# Mutations in a nanobody designed against ribonuclease VapC

The target was ribonuclease VapC from Pseudonocardiaceae.

Target sequence: MIESVVDSSAILELFTAAQPSRGLRTRFLASGNAAPALLDAEVAHVLRRMARRGELSEQDAHDTLMDIRDSPISRSPHQPLVPRVWELRGSVTAYDAMYIALAEALDVPLLTCDAKLAGSNGHNAKIELFAQD

Starting nanobody, numbered sequentially along the chain: EVQLVESGGGLVQPGGSLTLSCAASGSISDIKAMAWYRQAPGKKRELVAGIRLAFPTIYMDSVKGRFTISRDNAKNSVYLQMNSLRAEDTAVYYCAAAKRIFGLELEKVNYWGQGTLVTVSS

Folding the sequences together gives this model.
């Protein structure tokens, strides 16, 4: 069963950190996870940037992206979420709102390593913040 | 380059036990997943058990509860403990390694060992 939504920061922590947050790893492995389909574009963008900065090799960035693609994360289409995303436009970015709207729709927590997202308001999602590194 | 060397195969009676070892050497820091495959004569090579970085171990249904895969990071080695062996477990067992966490599908495996024969017969 799906018991959480994960954002790109959480997924990148799990797949790129040398020692991922133990709490996040345990939470992720305990049950099913979902994300909006845009997750894959966001992680590709960040991995490209990390590789261009020398933070990981081009081959490692590629292999990591393929592993995220192949990971057991259920991708959800955006179309049903758009009305809620628009309602949230005064509080959060549209990108963050996709994750928030999905978490609200599924009635499950949103897992993140992004403190700004965790501190957001104006919505009904329960957000769990995990440390990076 | 990664080299995988299996050992521990042999002849054993039904109900017996055997431990297979696979020692990895070379560019092993790239390896994210390791597995045991087996191939009986006239049959397709099939995944027996796999161990993946940060993800749960996996087992084929017919060996669950009888076989245990484990890893010793200090020795760069993977083991297959095989208990309650049956005649249908007779096969050549191959160590496999992949550069990706989800790379244990047959066509995605990056490195293979030479194989070690396990024979289960009276």
């Amino acid at each position: 069963m799906i018991e959480s939504v994960v954002d790109s920061s959480a997924i990148l922590e799990l797949f790129t950190a040398a020692q991922p947050s133990r709490g996040l790893r345990t939470r992720f492995l305990a049950s099913g996870n979902a994300a909006p389909a845009l997750l894959d574009a966001e992680v590709a963008h960040v991995l490209r940037r990390m590789a261009r900065r020398g933070e990981l090799s081009e081959q490692d960035a590629h292999d990591t992206l393929m592993d995220i693609r192949d990971s057991p994360i259920s991708r959800s289409p955006h179309q049903p979420l758009v009305p809620r995303v628009w309602e949230l436009r005064g509080s959060v970015t549209a990108y963050d709102a996709m994750y928030i709207a999905l978490a609200e729709a599924l009635d499950v927590p949103l897992l993140t390593c992004d403190a700004k997202l965790a501190g957001s308001n104006g919505h009904n999602a329960k957000i769990e913040l995990f440390a990076q590194d | 380059e990664v080299q995988l060397v299996e050992s521990g195969g042999g002849l054993v009676q039904p109900g017996g036990s055997l431990t297979l070892s696979c020692a990895a050497s070379g560019s092993i820091s790239d390896i994210k997943a390791m597995a045991w495959y087996r191939q009986a004569p006239g049959k397709k090579r099939e995944l027996v058990a796999g161990i993946r970085l940060a993800f749960p171990t996996i087992y084929m249904d017919s060996v669950k509860g009888r076989f245990t895969i484990s890893r010793d990071n200090a020795k760069n080695s993977v083991y297959l403990q095989m208990n309650s062996l049956r005649a249908e477990d007779t096969a050549v067992y191959y160590c496999a390694a992949a550069k990706r966490i989800f790379g244990l599908e047959l066509e995605k495996v990056n490195y293979w060992g030479q194989g070690t024969l396990v024979t289960v017969s009276s």

All structures and outcomes below were computed predictions, and none was measured in an assay.

1. Valine in place of Ile101, in the binder's CDR3, was expected to weaken binding. The mutation shortened a branched, nonpolar side chain by one carbon. Neither version could be placed reliably on the target, so no contacts explained the difference. The starting design remained the parent sequence.

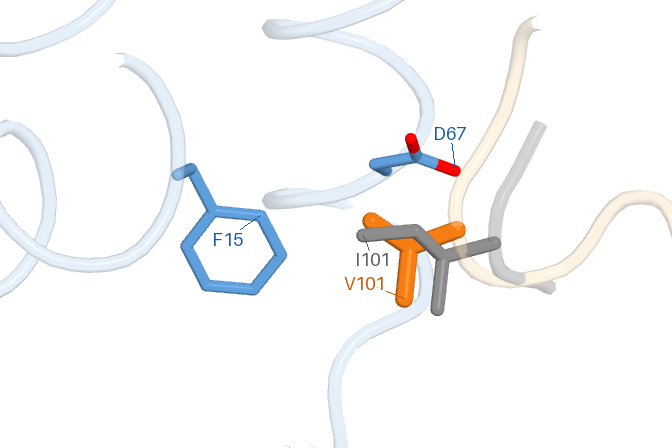
Valine (orange) in place of binder Ile101 (gray), with target Phe15 and Asp67 in blue. The close-ups each come from a single predicted structure, whose polar contacts are dashed; a bond that most other predictions lack is treated as absent in the text.

2. With arginine in place of Lys99 and histidine in place of Ile101, both in CDR3, predicted recognition of the target was far better. The binder now had a defined position, in which its Arg99 formed a salt bridge with target Asp63. Its His101 lay against target Asp67 and made two kinds of hydrogen bond to it, one involving the backbone. Hydrogen-bond donors plausibly suited this acidic helix, although neither mutation could be credited alone. The double mutant became the parent sequence.

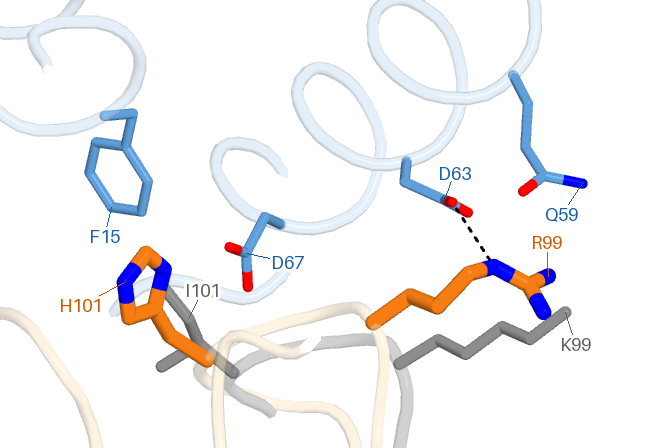
Arginine in place of binder Lys99 and histidine in place of Ile101, with target Phe15, Gln59, Asp63 and Asp67.

3. The mutant with leucine in place of Phe55, in CDR2, showed greatly reduced predicted binding. The phenyl ring had rested on a hydrophobic patch formed by target Phe15, Phe28 and Leu29, and without it no dependable complex emerged. Leucine is also nonpolar, so the patch seemed to need the size or flat face of the ring.

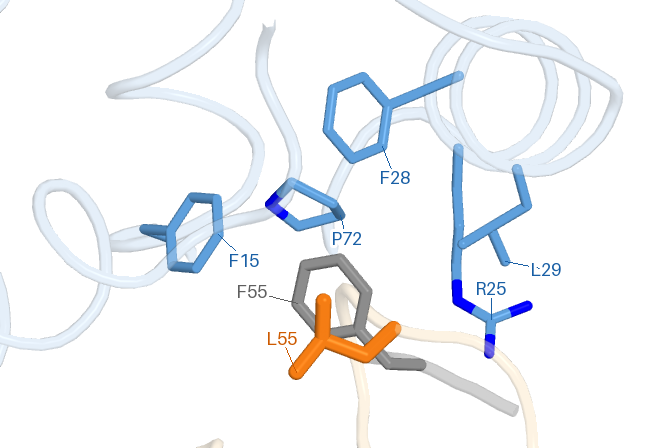
Leucine in place of binder Phe55, with target Phe15, Arg25, Phe28, Leu29 and Pro72.

4. Tyrosine in place of Asp30 in CDR1, with glutamine in place of Phe102 in CDR3, was predicted to give a much looser complex than the parent sequence. Binder Asp30 had sat near the like charge of target Asp60, which the tyrosine only grazed. Binder Phe102 had lain against target Phe15, Asp70, Ser71 and Pro72, with a backbone hydrogen bond to Asp67, whereas glutamine offered just a hydrogen bond to Asp70. The binder shifted, and its CDR2 gained contacts with target Arg25 and Phe15, but its Phe55 left target Phe28 and Leu29 and its Arg99 lost the salt bridge. Removal of the ring at 102 was a plausible cause, though the two mutations were not separated.

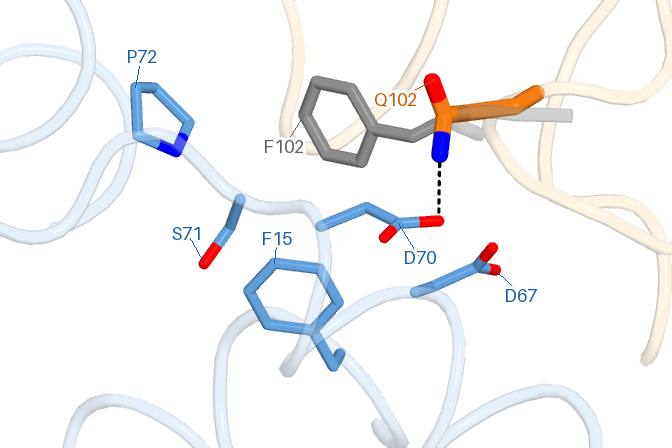
Glutamine in place of binder Phe102, with target Phe15, Asp67, Asp70, Ser71 and Pro72.

5. Tyrosine in place of Arg100, in CDR3, was expected to weaken binding severely. The arginine had stretched along target Asp63, Met66 and Asp67 and formed a salt bridge with Asp63. These contacts apparently outweighed its closeness to the positive charge of target Arg69. With the neutral ring there, the binder had no well-defined position.

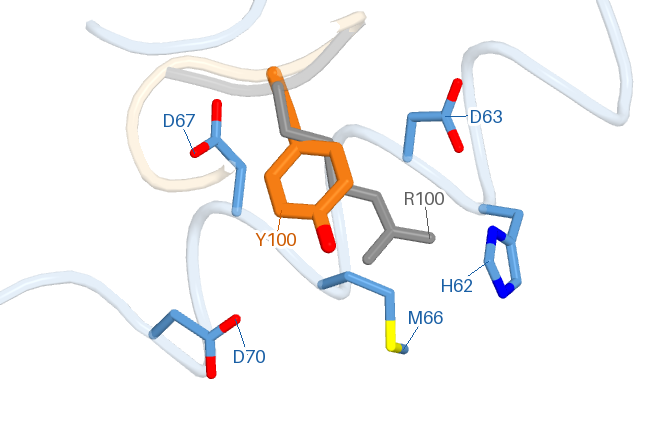
Tyrosine in place of binder Arg100, with target His62, Asp63, Met66, Asp67 and Asp70.

6. With tryptophan in place of Leu53 in CDR2 and tyrosine in place of Arg100, modelled recognition was far poorer. The leucine had brushed target Arg25, and the tryptophan found no consistent partner. The tyrosine touched target Asp63 and Met66 but could form no salt bridge. Elsewhere, binder Phe102 and Lys108 gained contacts with target Leu29 and Asp70, respectively, while binder Phe55 lost target Phe28. Since the tyrosine had been very costly alone, the tryptophan's own effect remained unclear.

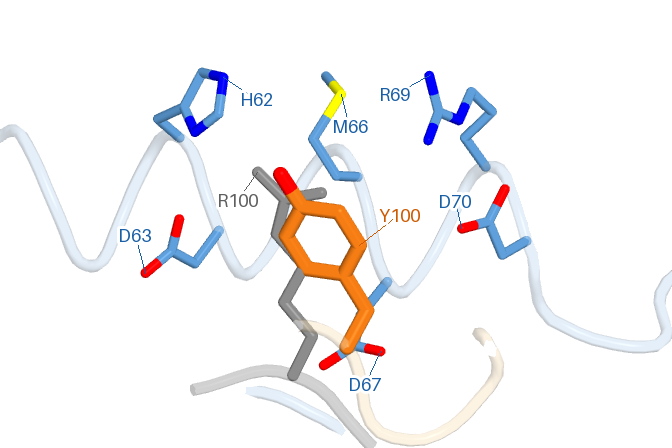
Tyrosine in place of binder Arg100, with target His62, Asp63, Met66, Asp67, Arg69 and Asp70.

7. The mutant with proline in place of Phe102 showed sharply reduced computed binding, and its placement on the target became uncertain. Proline has no aromatic ring to cover target Phe15 and Pro72. It also lacks an amide hydrogen and constrains the main chain, which may have disturbed the backbone hydrogen bond to target Asp67.

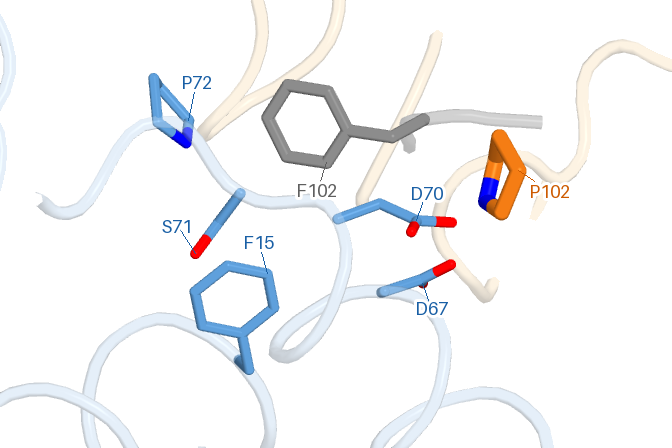
Proline in place of binder Phe102, with target Phe15, Asp67, Asp70, Ser71 and Pro72.

8. Valine in place of Arg100 was predicted to make binding much looser. The valine still touched target Asp63 and Asp67, but it did not reach Met66 and the salt bridge was gone. Taken with the tyrosine mutant, this suggested that the position needed a long, positively charged side chain.

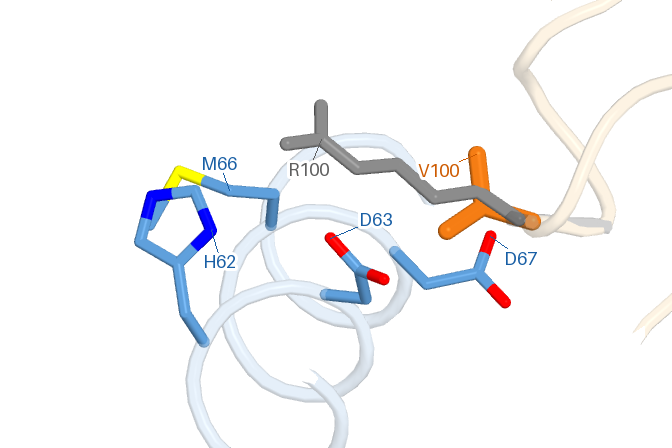
Valine in place of binder Arg100, with target His62, Asp63, Met66 and Asp67.

9. Tyrosine in place of Phe102 was expected to weaken binding, though less than proline had. The ring kept its contacts with target Phe15, Asp70, Ser71 and Pro72, and the backbone hydrogen bond to Asp67 survived. The contacts therefore did not explain the loss, although partly burying the added hydroxyl may have carried a cost. Mutant 2 remained the parent sequence.

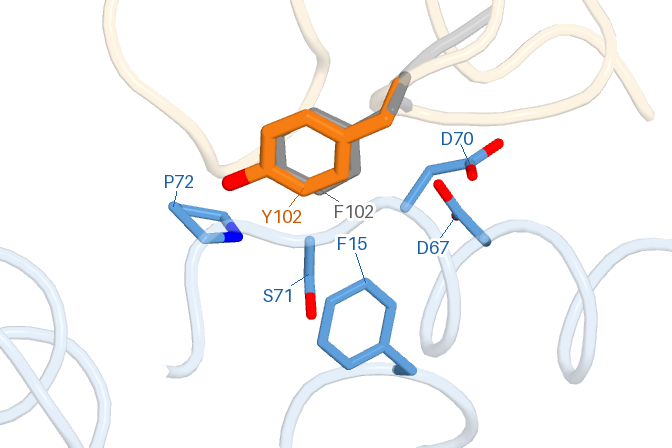
Tyrosine in place of binder Phe102, with target Phe15, Asp67, Asp70, Ser71 and Pro72.

10. With isoleucine in place of Ala54, in CDR2, predicted recognition was better. The backbone hydrogen bond to target Arg25 persisted, and the larger side chain reached target Leu14 and Phe15, probably burying more of the hydrophobic patch. Binder Lys32 gained a salt bridge with target Asp60 and binder Phe55 reached target Pro72, while binder Phe102 gave up target Phe15. This mutant became the parent sequence.

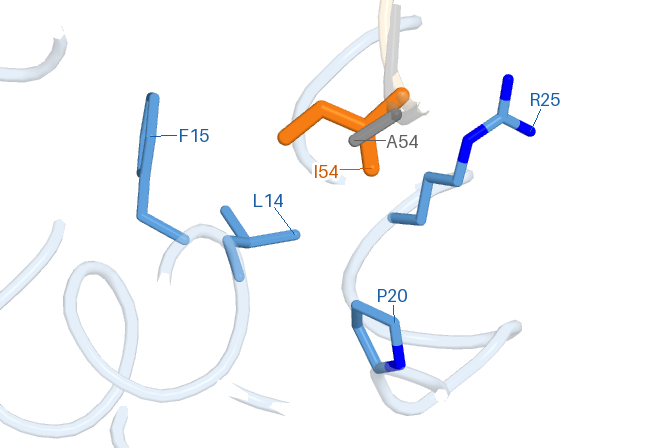
Isoleucine in place of binder Ala54, with target Leu14, Phe15, Pro20 and Arg25.

11. The mutant with proline in place of Ile54 showed greatly reduced modelled binding. Proline lay against target Arg25 and Leu29 instead of Leu14 and Phe15, and it lacked the backbone hydrogen bond that both alanine and isoleucine had made. The binder moved, losing the contacts its Lys32 and Phe55 had just gained, although its Phe102 returned to target Phe15. Position 54 thus appeared to act through its backbone as well as its side chain.

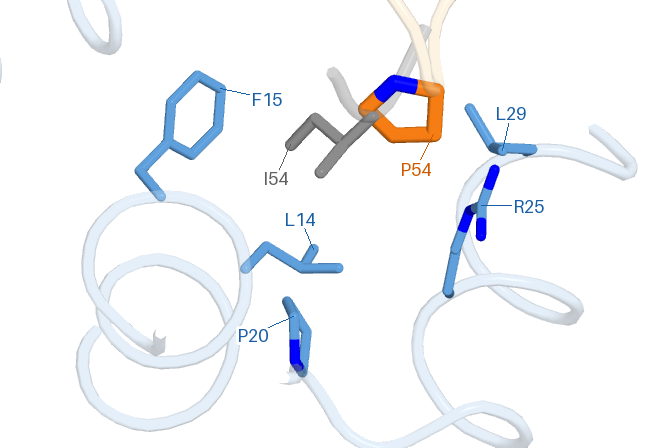
Proline in place of binder Ile54, with target Leu14, Phe15, Pro20, Arg25 and Leu29.

12. Glutamate in place of Phe55, with tyrosine in place of Phe102, gave a complex predicted to be far looser than that of the parent sequence. The two phenylalanines had together covered target Phe15, Phe28, Leu29 and Asp70 through Pro72, and the mutant could not be positioned with confidence. A carboxylate was probably ill suited to the hydrophobic patch, but the tyrosine had been unfavorable in an earlier parent sequence and may have contributed.

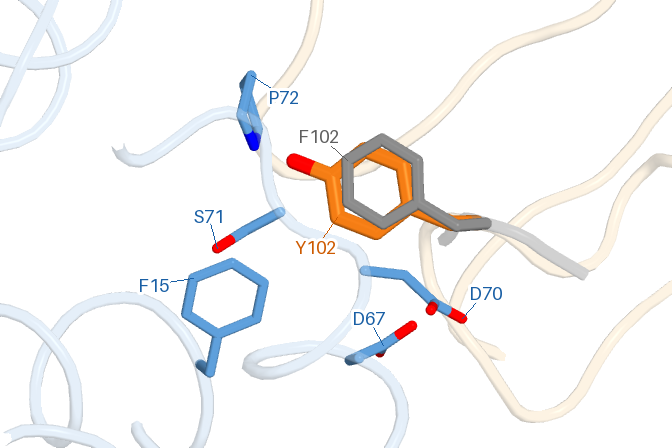
Tyrosine in place of binder Phe102, with target Phe15, Asp67, Asp70, Ser71 and Pro72.

13. Methionine in place of Phe55 was expected to weaken binding greatly. It retained target Leu29 and Pro72 but lost both aromatic partners, Phe15 and Phe28. Binder Arg100 switched its salt bridge from target Asp63 to Asp70, and binder Phe102 settled against target Phe15 and Asp67. Like leucine, methionine seemed unable to replace the packing of one ring against others.

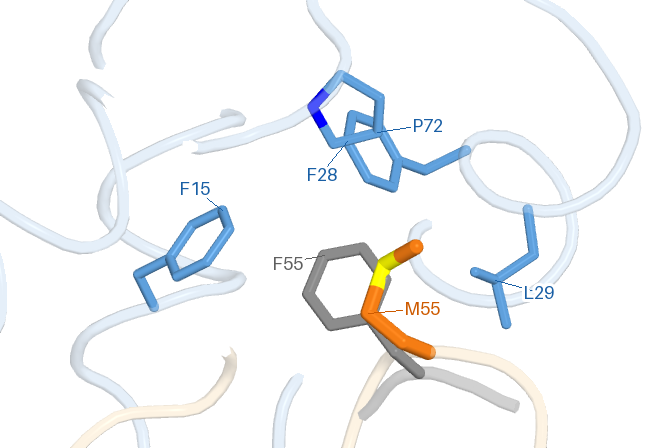
Methionine in place of binder Phe55, with target Phe15, Phe28, Leu29 and Pro72.

14. With histidine in place of Lys32, in CDR1, computed recognition was far poorer. The lysine had formed a salt bridge with target Asp60, whereas histidine, shorter and mostly neutral, made no lasting contact. Binder Phe55 also lost target Pro72. New packing by binder Pro56 and Phe102 did not compensate, which suggested that the charge pair mattered.

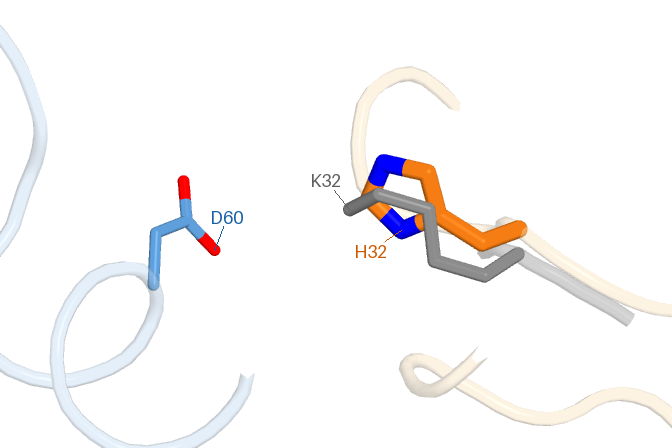
Histidine in place of binder Lys32, with target Asp60.

15. The mutant with lysine in place of Asp30 and leucine in place of Phe55 showed much reduced predicted binding, and it adopted no reliable arrangement on the target. Lysine might in principle have relieved repulsion from target Asp60. Any such effect could not be separated from that of the leucine, which had been very damaging alone in mutant 3.

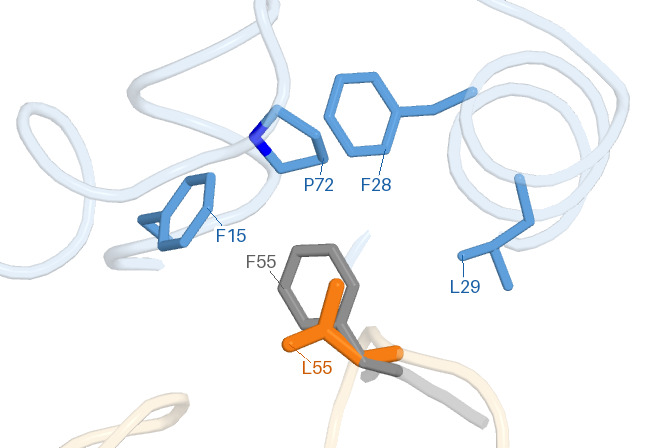
Leucine in place of binder Phe55, with target Phe15, Phe28, Leu29 and Pro72.

16. Arginine in place of Leu53, in CDR2, was predicted to give tighter binding than the parent sequence. Leucine had made only glancing contact with target Arg25, and arginine made similarly light contact with target Ala17 and Arg25, which hardly explained the gain. The benefit may have been indirect, since binder Asp30 acquired a hydrogen bond to target Ser57 and binder Pro56 came to rest on target Leu29. The mutation was kept.

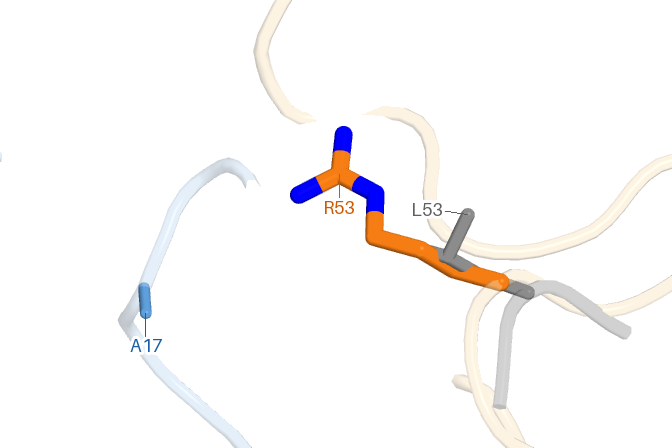
Arginine in place of binder Leu53, with target Ala17.

Mutant 16 was the best design overall, with arginine in place of Leu53, isoleucine in place of Ala54, arginine in place of Lys99 and histidine in place of Ile101. It was predicted to bind far better than the starting nanobody, and its interface was modelled with moderate confidence.

Final sequence: EVQLVESGGGLVQPGGSLTLSCAASGSISDIKAMAWYRQAPGKKRELVAGIRRIFPTIYMDSVKGRFTISRDNAKNSVYLQMNSLRAEDTAVYYCAAARRHFGLELEKVNYWGQGTLVTVSS

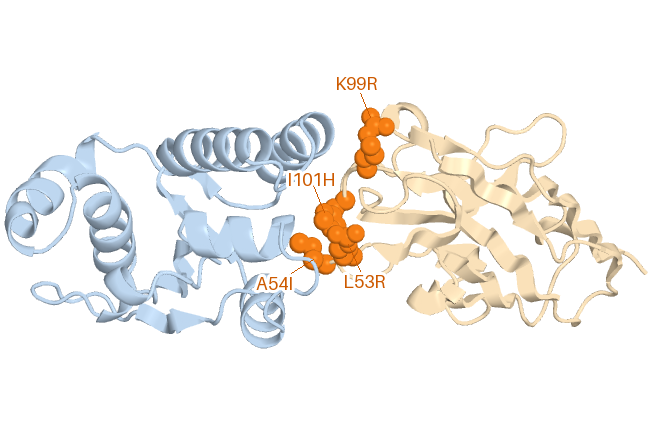
The whole final complex, with the target in pale blue, the binder in pale orange and the side chains that differ from the start as orange spheres.

The predictions favored a binder that matched two surfaces of the target. On the hydrophobic patch of target Leu14, Phe15, Phe28, Leu29 and Pro72, they favored phenylalanine at binder position 55 and, at 54, a branched nonpolar residue that kept the backbone hydrogen bond to target Arg25. Along the acidic helix, they favored long, positive side chains, with binder Lys32 facing target Asp60 and binder Arg99 and Arg100 facing target Asp63. Target Asp67 was met by a hydrogen-bonding histidine at binder position 101, tested only together with Arg99, and by phenylalanine at 102, which also covered target Asp70 and Ser71. At the rim, arginine was preferred to leucine at binder position 53.

The changes to avoid in the binder, according to the same predictions, were a nonaromatic residue at 55, loss of the positive charge at 32 or 100, proline at 54 or 102, and even an added hydroxyl on the ring at 102.